# Shaping a nanobody against a phasin domain

A tryptophan set in a helix was the bulkiest landmark of a largely helical site on the target, a phasin domain-containing protein from an unclassified Ensifer. All structures and binding effects described here were computational predictions, not measurements.

Target sequence: MYWAAYSTFLLQETACPELVQKVGARYFTEWKAELLKDAEHDGYSRNQVVSMGTMGFDEMRPKLGDEANRTKFCADAATSQP

Starting nanobody: QVQLVESGGGLAQAGGSLRLSCAASGRTYLIQSSAWFRQPPGKEREFVAAGLNLFGTTYYADSVKGRFTISRDNAKNTVYLQMNSLKPEDTAVYYCAASSEWEATEEEEFDYWGQGTQVTVSS

Residues were numbered sequentially along each chain, not by an antibody scheme. Every swap was in the nanobody, and each variant was compared with the working design, the best found up to that point.

## Glutamine 32 to tyrosine and phenylalanine 55 to glutamine

This variant was strongly disfavored by the calculation and had no reliable pose. In CDR1, Gln32 had hydrogen-bonded to the target's Thr8 beside Ala4 and Ala5. In CDR2, Phe55 had rested on the target's Met60, Lys63, Leu64 and Asn69. Crowding by tyrosine or the loss of a nonpolar ring could have been responsible.

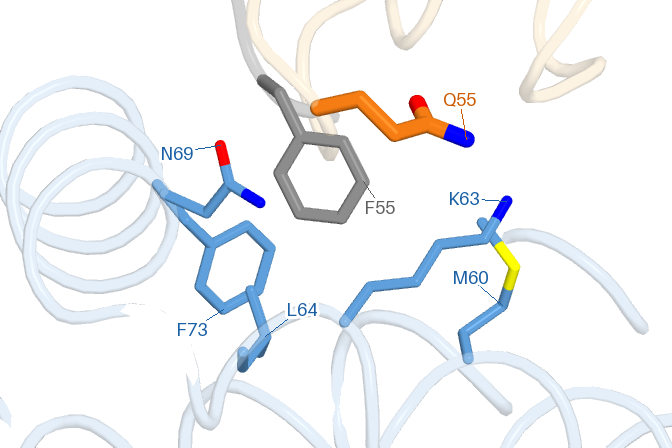
Phenylalanine 55 to glutamine near the target's Met60, Lys63, Leu64 and Asn69, with the old side chain gray, the new one orange and target residues blue. Here and below, any dashes link polar atoms that lie close in one sampled model; the text counts only contacts that most of the models share.

## Tryptophan 102 to glutamate

This CDR3 swap was predicted to weaken binding greatly, leaving no dependable pose. Trp102 had covered the target's Ala4, Ser7, Gly56 and Met60 and hydrogen-bonded to Thr8. A carboxylate was probably a poor substitute for a broad ring on this uncharged surface.

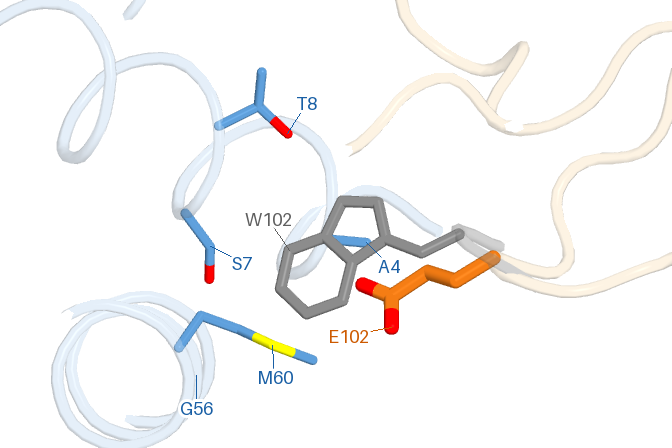
Tryptophan 102 to glutamate near the target's Ala4, Ser7, Thr8, Gly56 and Met60.

## Arginine 27 to histidine and glutamine 32 to leucine

These CDR1 swaps were computed to be very unfavorable, and the pose became uncertain. Arg27 had formed salt bridges with the target's Asp38 and Asp42 and a hydrogen bond with Tyr2. Histidine is shorter and mostly neutral, while leucine could not keep the bond to the target's Thr8. Either loss might have mattered.

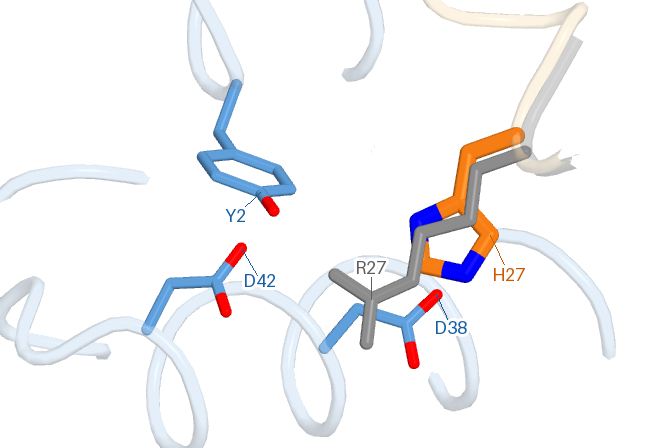
Arginine 27 to histidine near the target's Tyr2, Asp38 and Asp42.

## Glutamate 101 to tyrosine

With this CDR3 swap, the modelled interaction got stronger. Glu101 had made no lasting contact, whereas tyrosine lay against the target's Met1 and Trp3, probably burying nonpolar surface. The variant became the working design.

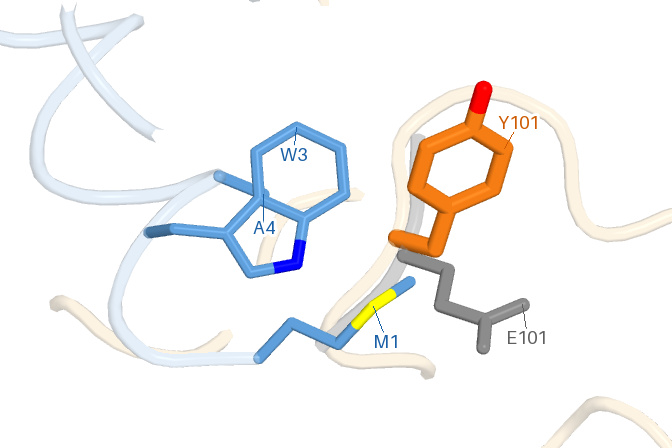
Glutamate 101 to tyrosine near the target's Met1, Trp3 and Ala4.

## Tyrosine 29 to tryptophan and leucine 54 to phenylalanine

The calculation strongly disfavored this pair and found no trustworthy pose. Tyr29 in CDR1 had nestled among the target's Tyr2, Phe9, Trp31 and Leu35, hydrogen-bonding to Asp38. Leu54 in CDR2 had touched the target's Met60 and Phe73. Both swaps added bulk, and their effects could not be separated.

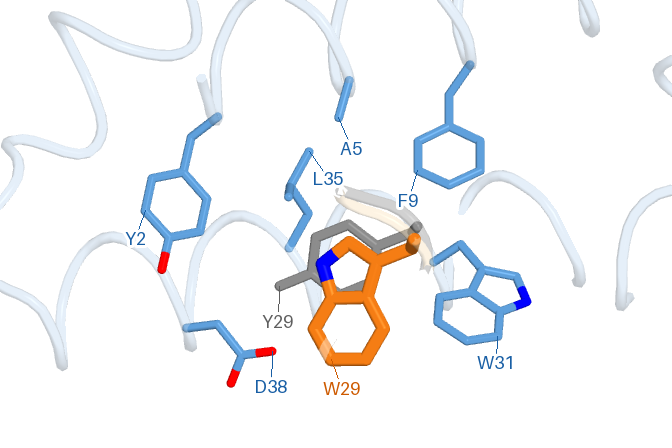
Tyrosine 29 to tryptophan near the target's Tyr2, Phe9, Trp31, Leu35 and Asp38.

## Glutamine 32 to glutamate

This variant was predicted to bind far worse, with no reliable pose. Glutamate keeps glutamine's shape but is charged and cannot donate a hydrogen bond, which probably suited the target's Ala4, Ala5 and Thr8 poorly.

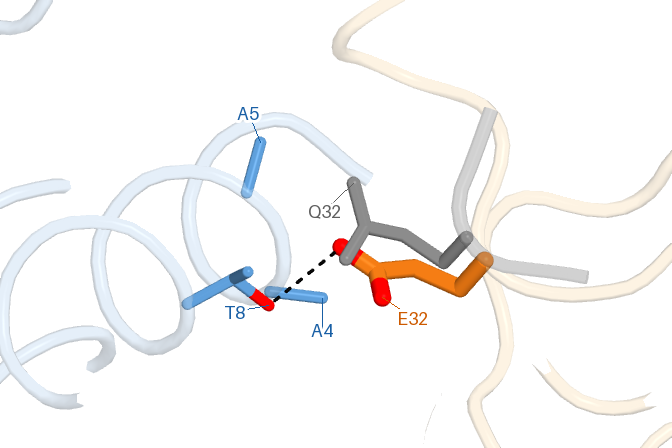
Glutamine 32 to glutamate near the target's Ala4, Ala5 and Thr8.

## Leucine 54 to tyrosine and tyrosine 101 to isoleucine

Together these swaps were computed to be unfavorable. Tyr54 kept the target's Phe73 but exchanged Met60 for Thr8, and Ile101 touched Met1 without reaching Trp3. Framework Asn74 also lost its hydrogen bond to the backbone of the target's Asp76. Poorer nonpolar packing at either position was a plausible cause.

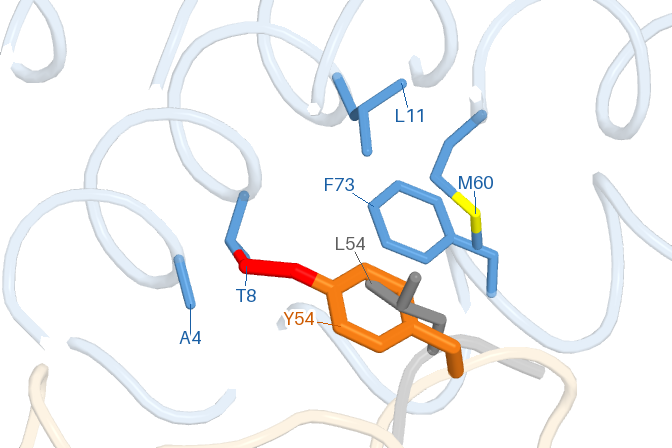
Leucine 54 to tyrosine near the target's Thr8, Met60 and Phe73.

## Arginine 27 to lysine

The modelled interaction got much weaker. Lysine kept the hydrogen bond to the target's Tyr2 and the salt bridge to Asp42, but touched Asp38 without bridging to it. Arginine's broad guanidinium group seemed better able to span both carboxylates.

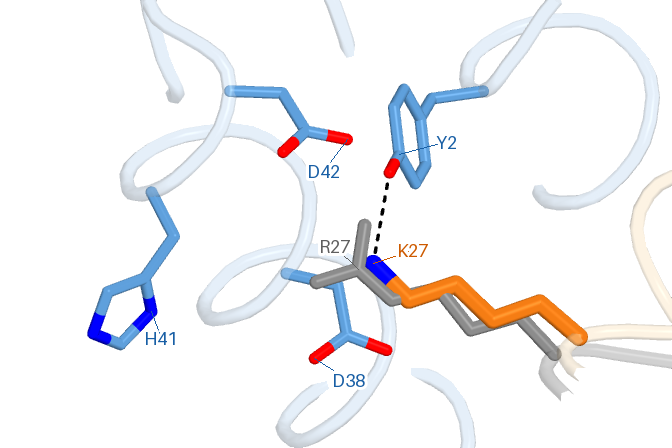
Arginine 27 to lysine near the target's Tyr2, Asp38 and Asp42.

## Leucine 54 to phenylalanine and phenylalanine 55 to leucine

This exchange was favored by the calculation and became the working design. Phe54 added the target's Lys63 and Leu64 to Met60 and Phe73, while Leu55 settled against Asn69 and Phe73. The ring apparently fitted this nonpolar patch better from position 54, even though Tyr101 lost the target's Met1, and Trp102 lost Gly56 and its bond to Thr8. The result also cast suspicion on Trp29 in the earlier Phe54 variant.

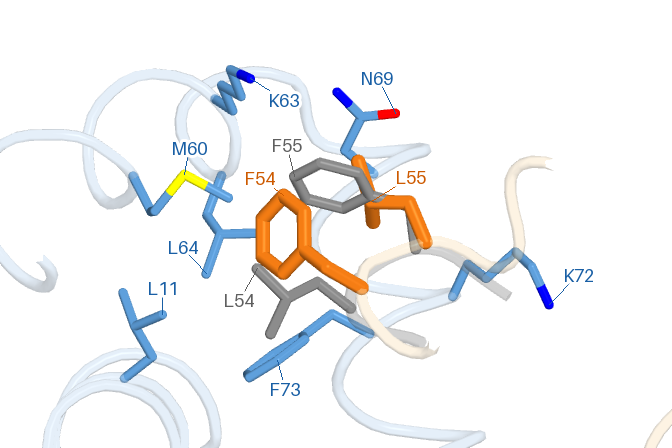
Leucine 54 to phenylalanine and phenylalanine 55 to leucine near the target's Met60, Lys63, Leu64, Asn69 and Phe73.

## Arginine 27 to asparagine and tyrosine 101 to aspartate

These swaps were predicted to weaken binding. Asn27 only grazed the target's Asp38, giving up the salt bridges and the bond to Tyr2. Asp101 left the target's Trp3 and scarcely met Met1, and Tyr29 lost the target's Tyr2. The contacts did not explain why this cost less than lysine at 27 had.

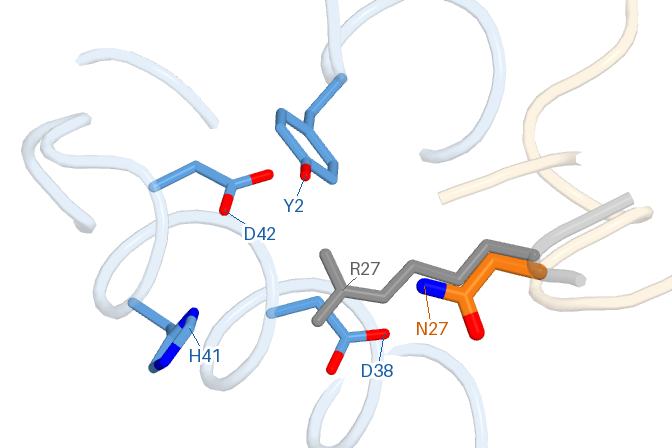
Arginine 27 to asparagine near the target's Tyr2, Asp38 and Asp42.

## Tyrosine 29 to phenylalanine and phenylalanine 54 to leucine

This variant was computed to be highly unfavorable, and its pose was unresolved. Phe29 lacked the hydroxyl for bonding to the target's Asp38, and Leu54 left neither 54 nor 55 with a ring for the patch around the target's Leu64. Both changes could have contributed.

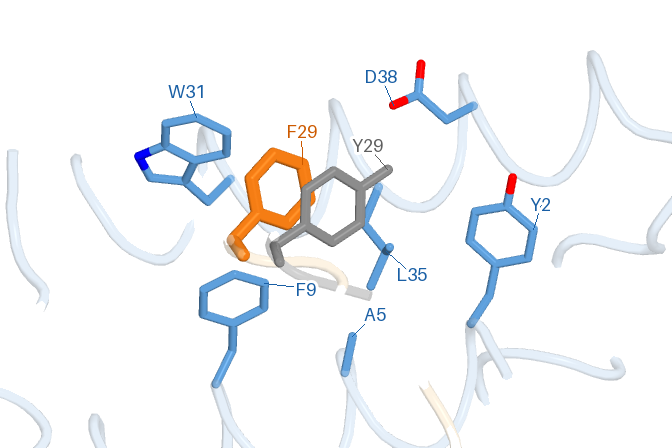
Tyrosine 29 to phenylalanine near the target's Tyr2, Phe9, Trp31, Leu35 and Asp38.

## Phenylalanine 54 to valine and tyrosine 112 to lysine

The pair was predicted to bind worse. Valine kept the target's Met60 and Phe73 but fell short of Lys63 and Leu64. Leu55 shifted from the target's Phe73 to Met60 and Lys63, and framework Arg72 gained a salt bridge to Asp76, perhaps softening the loss. In CDR3, Tyr112 had merely brushed the target's Met1, and lysine made no steady contact.

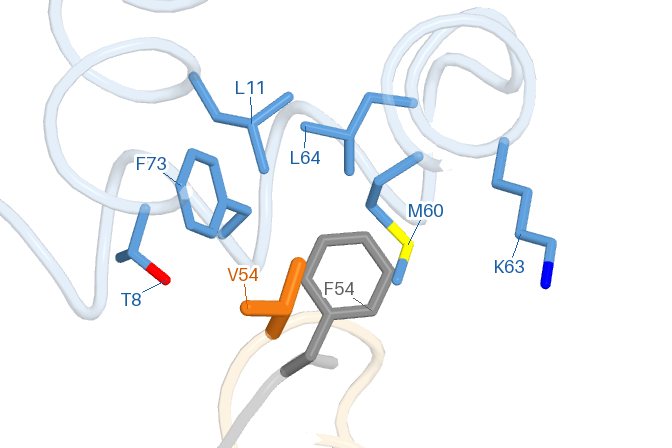
Phenylalanine 54 to valine near the target's Met60, Lys63, Leu64 and Phe73.

## Tyrosine 29 to isoleucine and serine 100 to aspartate

Here the modelled interaction got far weaker. Ile29 retained the target's Phe9 and Trp31 but lost Tyr2, Leu35 and Asp38. Arg27 also lost its bonds to the target's Tyr2 and Asp42, and Leu55 left Phe73. In CDR3, Asp100 preserved serine's contacts with the target's Met1, including the backbone hydrogen bond, making position 29 the likelier cause.

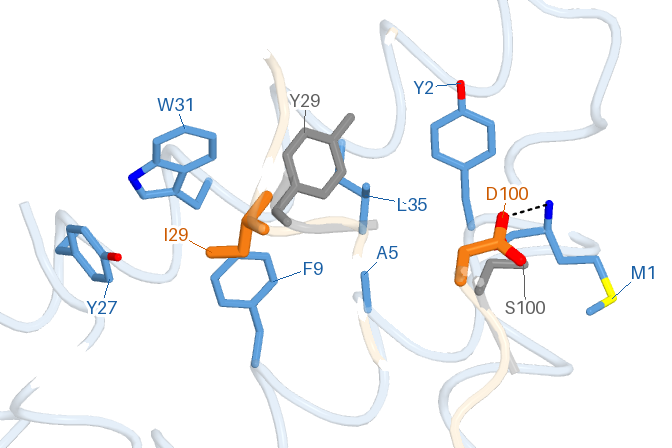
Tyrosine 29 to isoleucine and serine 100 to aspartate near the target's Met1, Tyr2, Phe9, Trp31 and Leu35.

## Tyrosine 29 to histidine

This swap was strongly disfavored by the calculation. Like isoleucine, histidine touched only the target's Phe9 and Trp31. Its smaller ring apparently could not match tyrosine's reach to the target's Tyr2, Leu35 and Asp38.

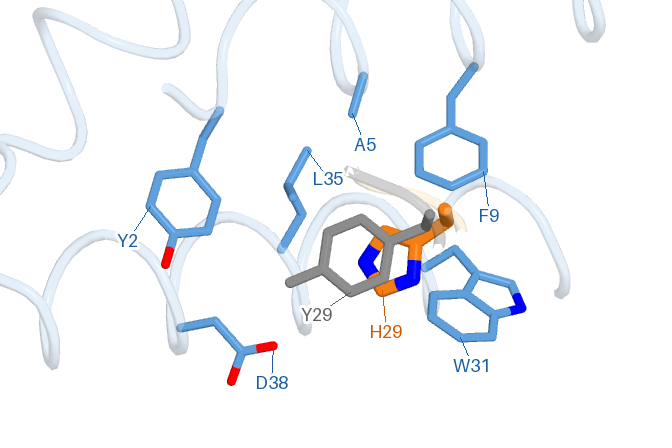
Tyrosine 29 to histidine near the target's Tyr2, Phe9, Trp31, Leu35 and Asp38.

## Glutamine 32 to histidine and asparagine 53 to lysine

These swaps were predicted to strengthen binding and were carried into the working design. His32 kept the bond to the target's Thr8, added one to the Ala4 backbone and touched Ala5. In CDR2, Asn53 had hardly reached the target's Asp76, but lysine formed a salt bridge with it. Arg72 and Asn74 also gained bonds to that aspartate, while Tyr101 moved from the target's Trp3 to Met1. Either swap, or both, could have supplied the gain.

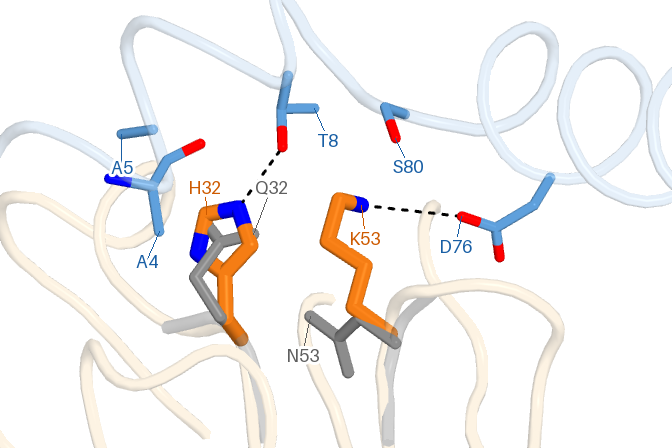
Glutamine 32 to histidine and asparagine 53 to lysine near the target's Ala4, Ala5, Thr8 and Asp76.

## Phenylalanine 54 to isoleucine

This variant was predicted to bind much worse. Isoleucine kept the target's Met60 and Phe73 but traded Lys63 and Leu64 for Thr8. His32 lost the target's Ala4 and Lys53 lost its salt bridge, although His32 packed against Thr8 and Trp102 gained Leu11 and Gly56. The ring may have helped position the neighboring loops.

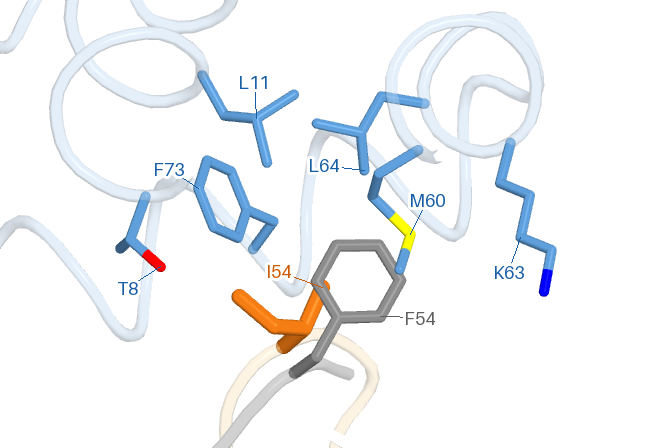
Phenylalanine 54 to isoleucine near the target's Thr8, Met60, Lys63, Leu64 and Phe73.

## Arginine 27 to threonine and phenylalanine 54 to threonine

The calculation strongly disfavored these swaps and gave no credible pose. Threonine offered neither a charge for the target's Asp38 and Asp42 nor a ring for the patch around Met60, so both anchors probably suffered.

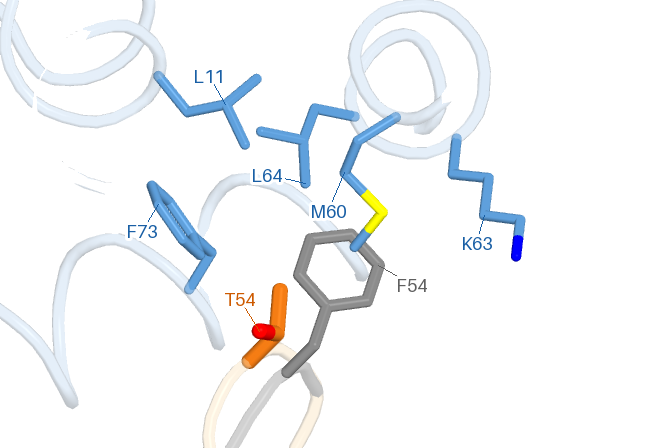
Phenylalanine 54 to threonine near the target's Met60, Lys63, Leu64 and Phe73.

## The resulting design and what the target wants

The best design carried His32, Lys53, Phe54, Leu55 and Tyr101. It was predicted to bind far better than the starting nanobody, with a confidently modelled interface.

Final nanobody: QVQLVESGGGLAQAGGSLRLSCAASGRTYLIHSSAWFRQPPGKEREFVAAGLKFLGTTYYADSVKGRFTISRDNAKNTVYLQMNSLKPEDTAVYYCAASSYWEATEEEEFDYWGQGTQVTVSS

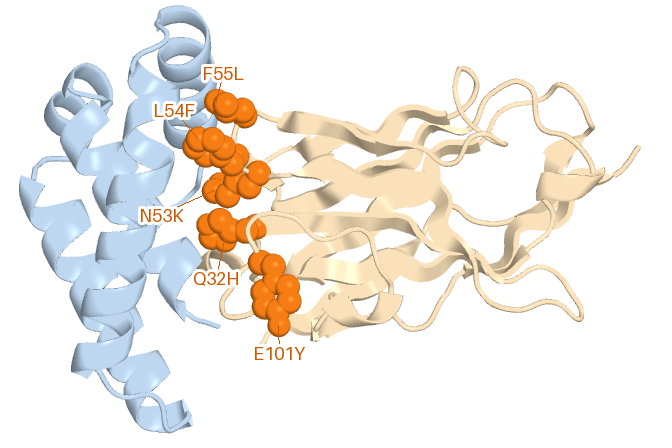
The whole final complex, with the target pale blue, the nanobody pale orange and the side chains that differ from the start as orange spheres.

In CDR1, the predictions favored arginine at 27 for the target's Asp38 and Asp42, and tyrosine at 29 to pack beside Trp31 while bonding to Asp38. Position 32 suited a neutral hydrogen-bonding residue, histidine or glutamine, facing the target's Thr8.

In CDR2, they favored phenylalanine at 54 with leucine at 55 over the target's Met60, Leu64 and Phe73. Lys53, tested only alongside His32, joined framework Arg72 and Asn74 around the target's Asp76. In CDR3, they favored tyrosine at 101 near the target's Met1 and tryptophan at 102 over Ala4, Ser7 and Met60.

The calculations argued against acidic residues at 32, 101 and 102, smaller side chains at 54, and even conservative replacements of Arg27 or Tyr29.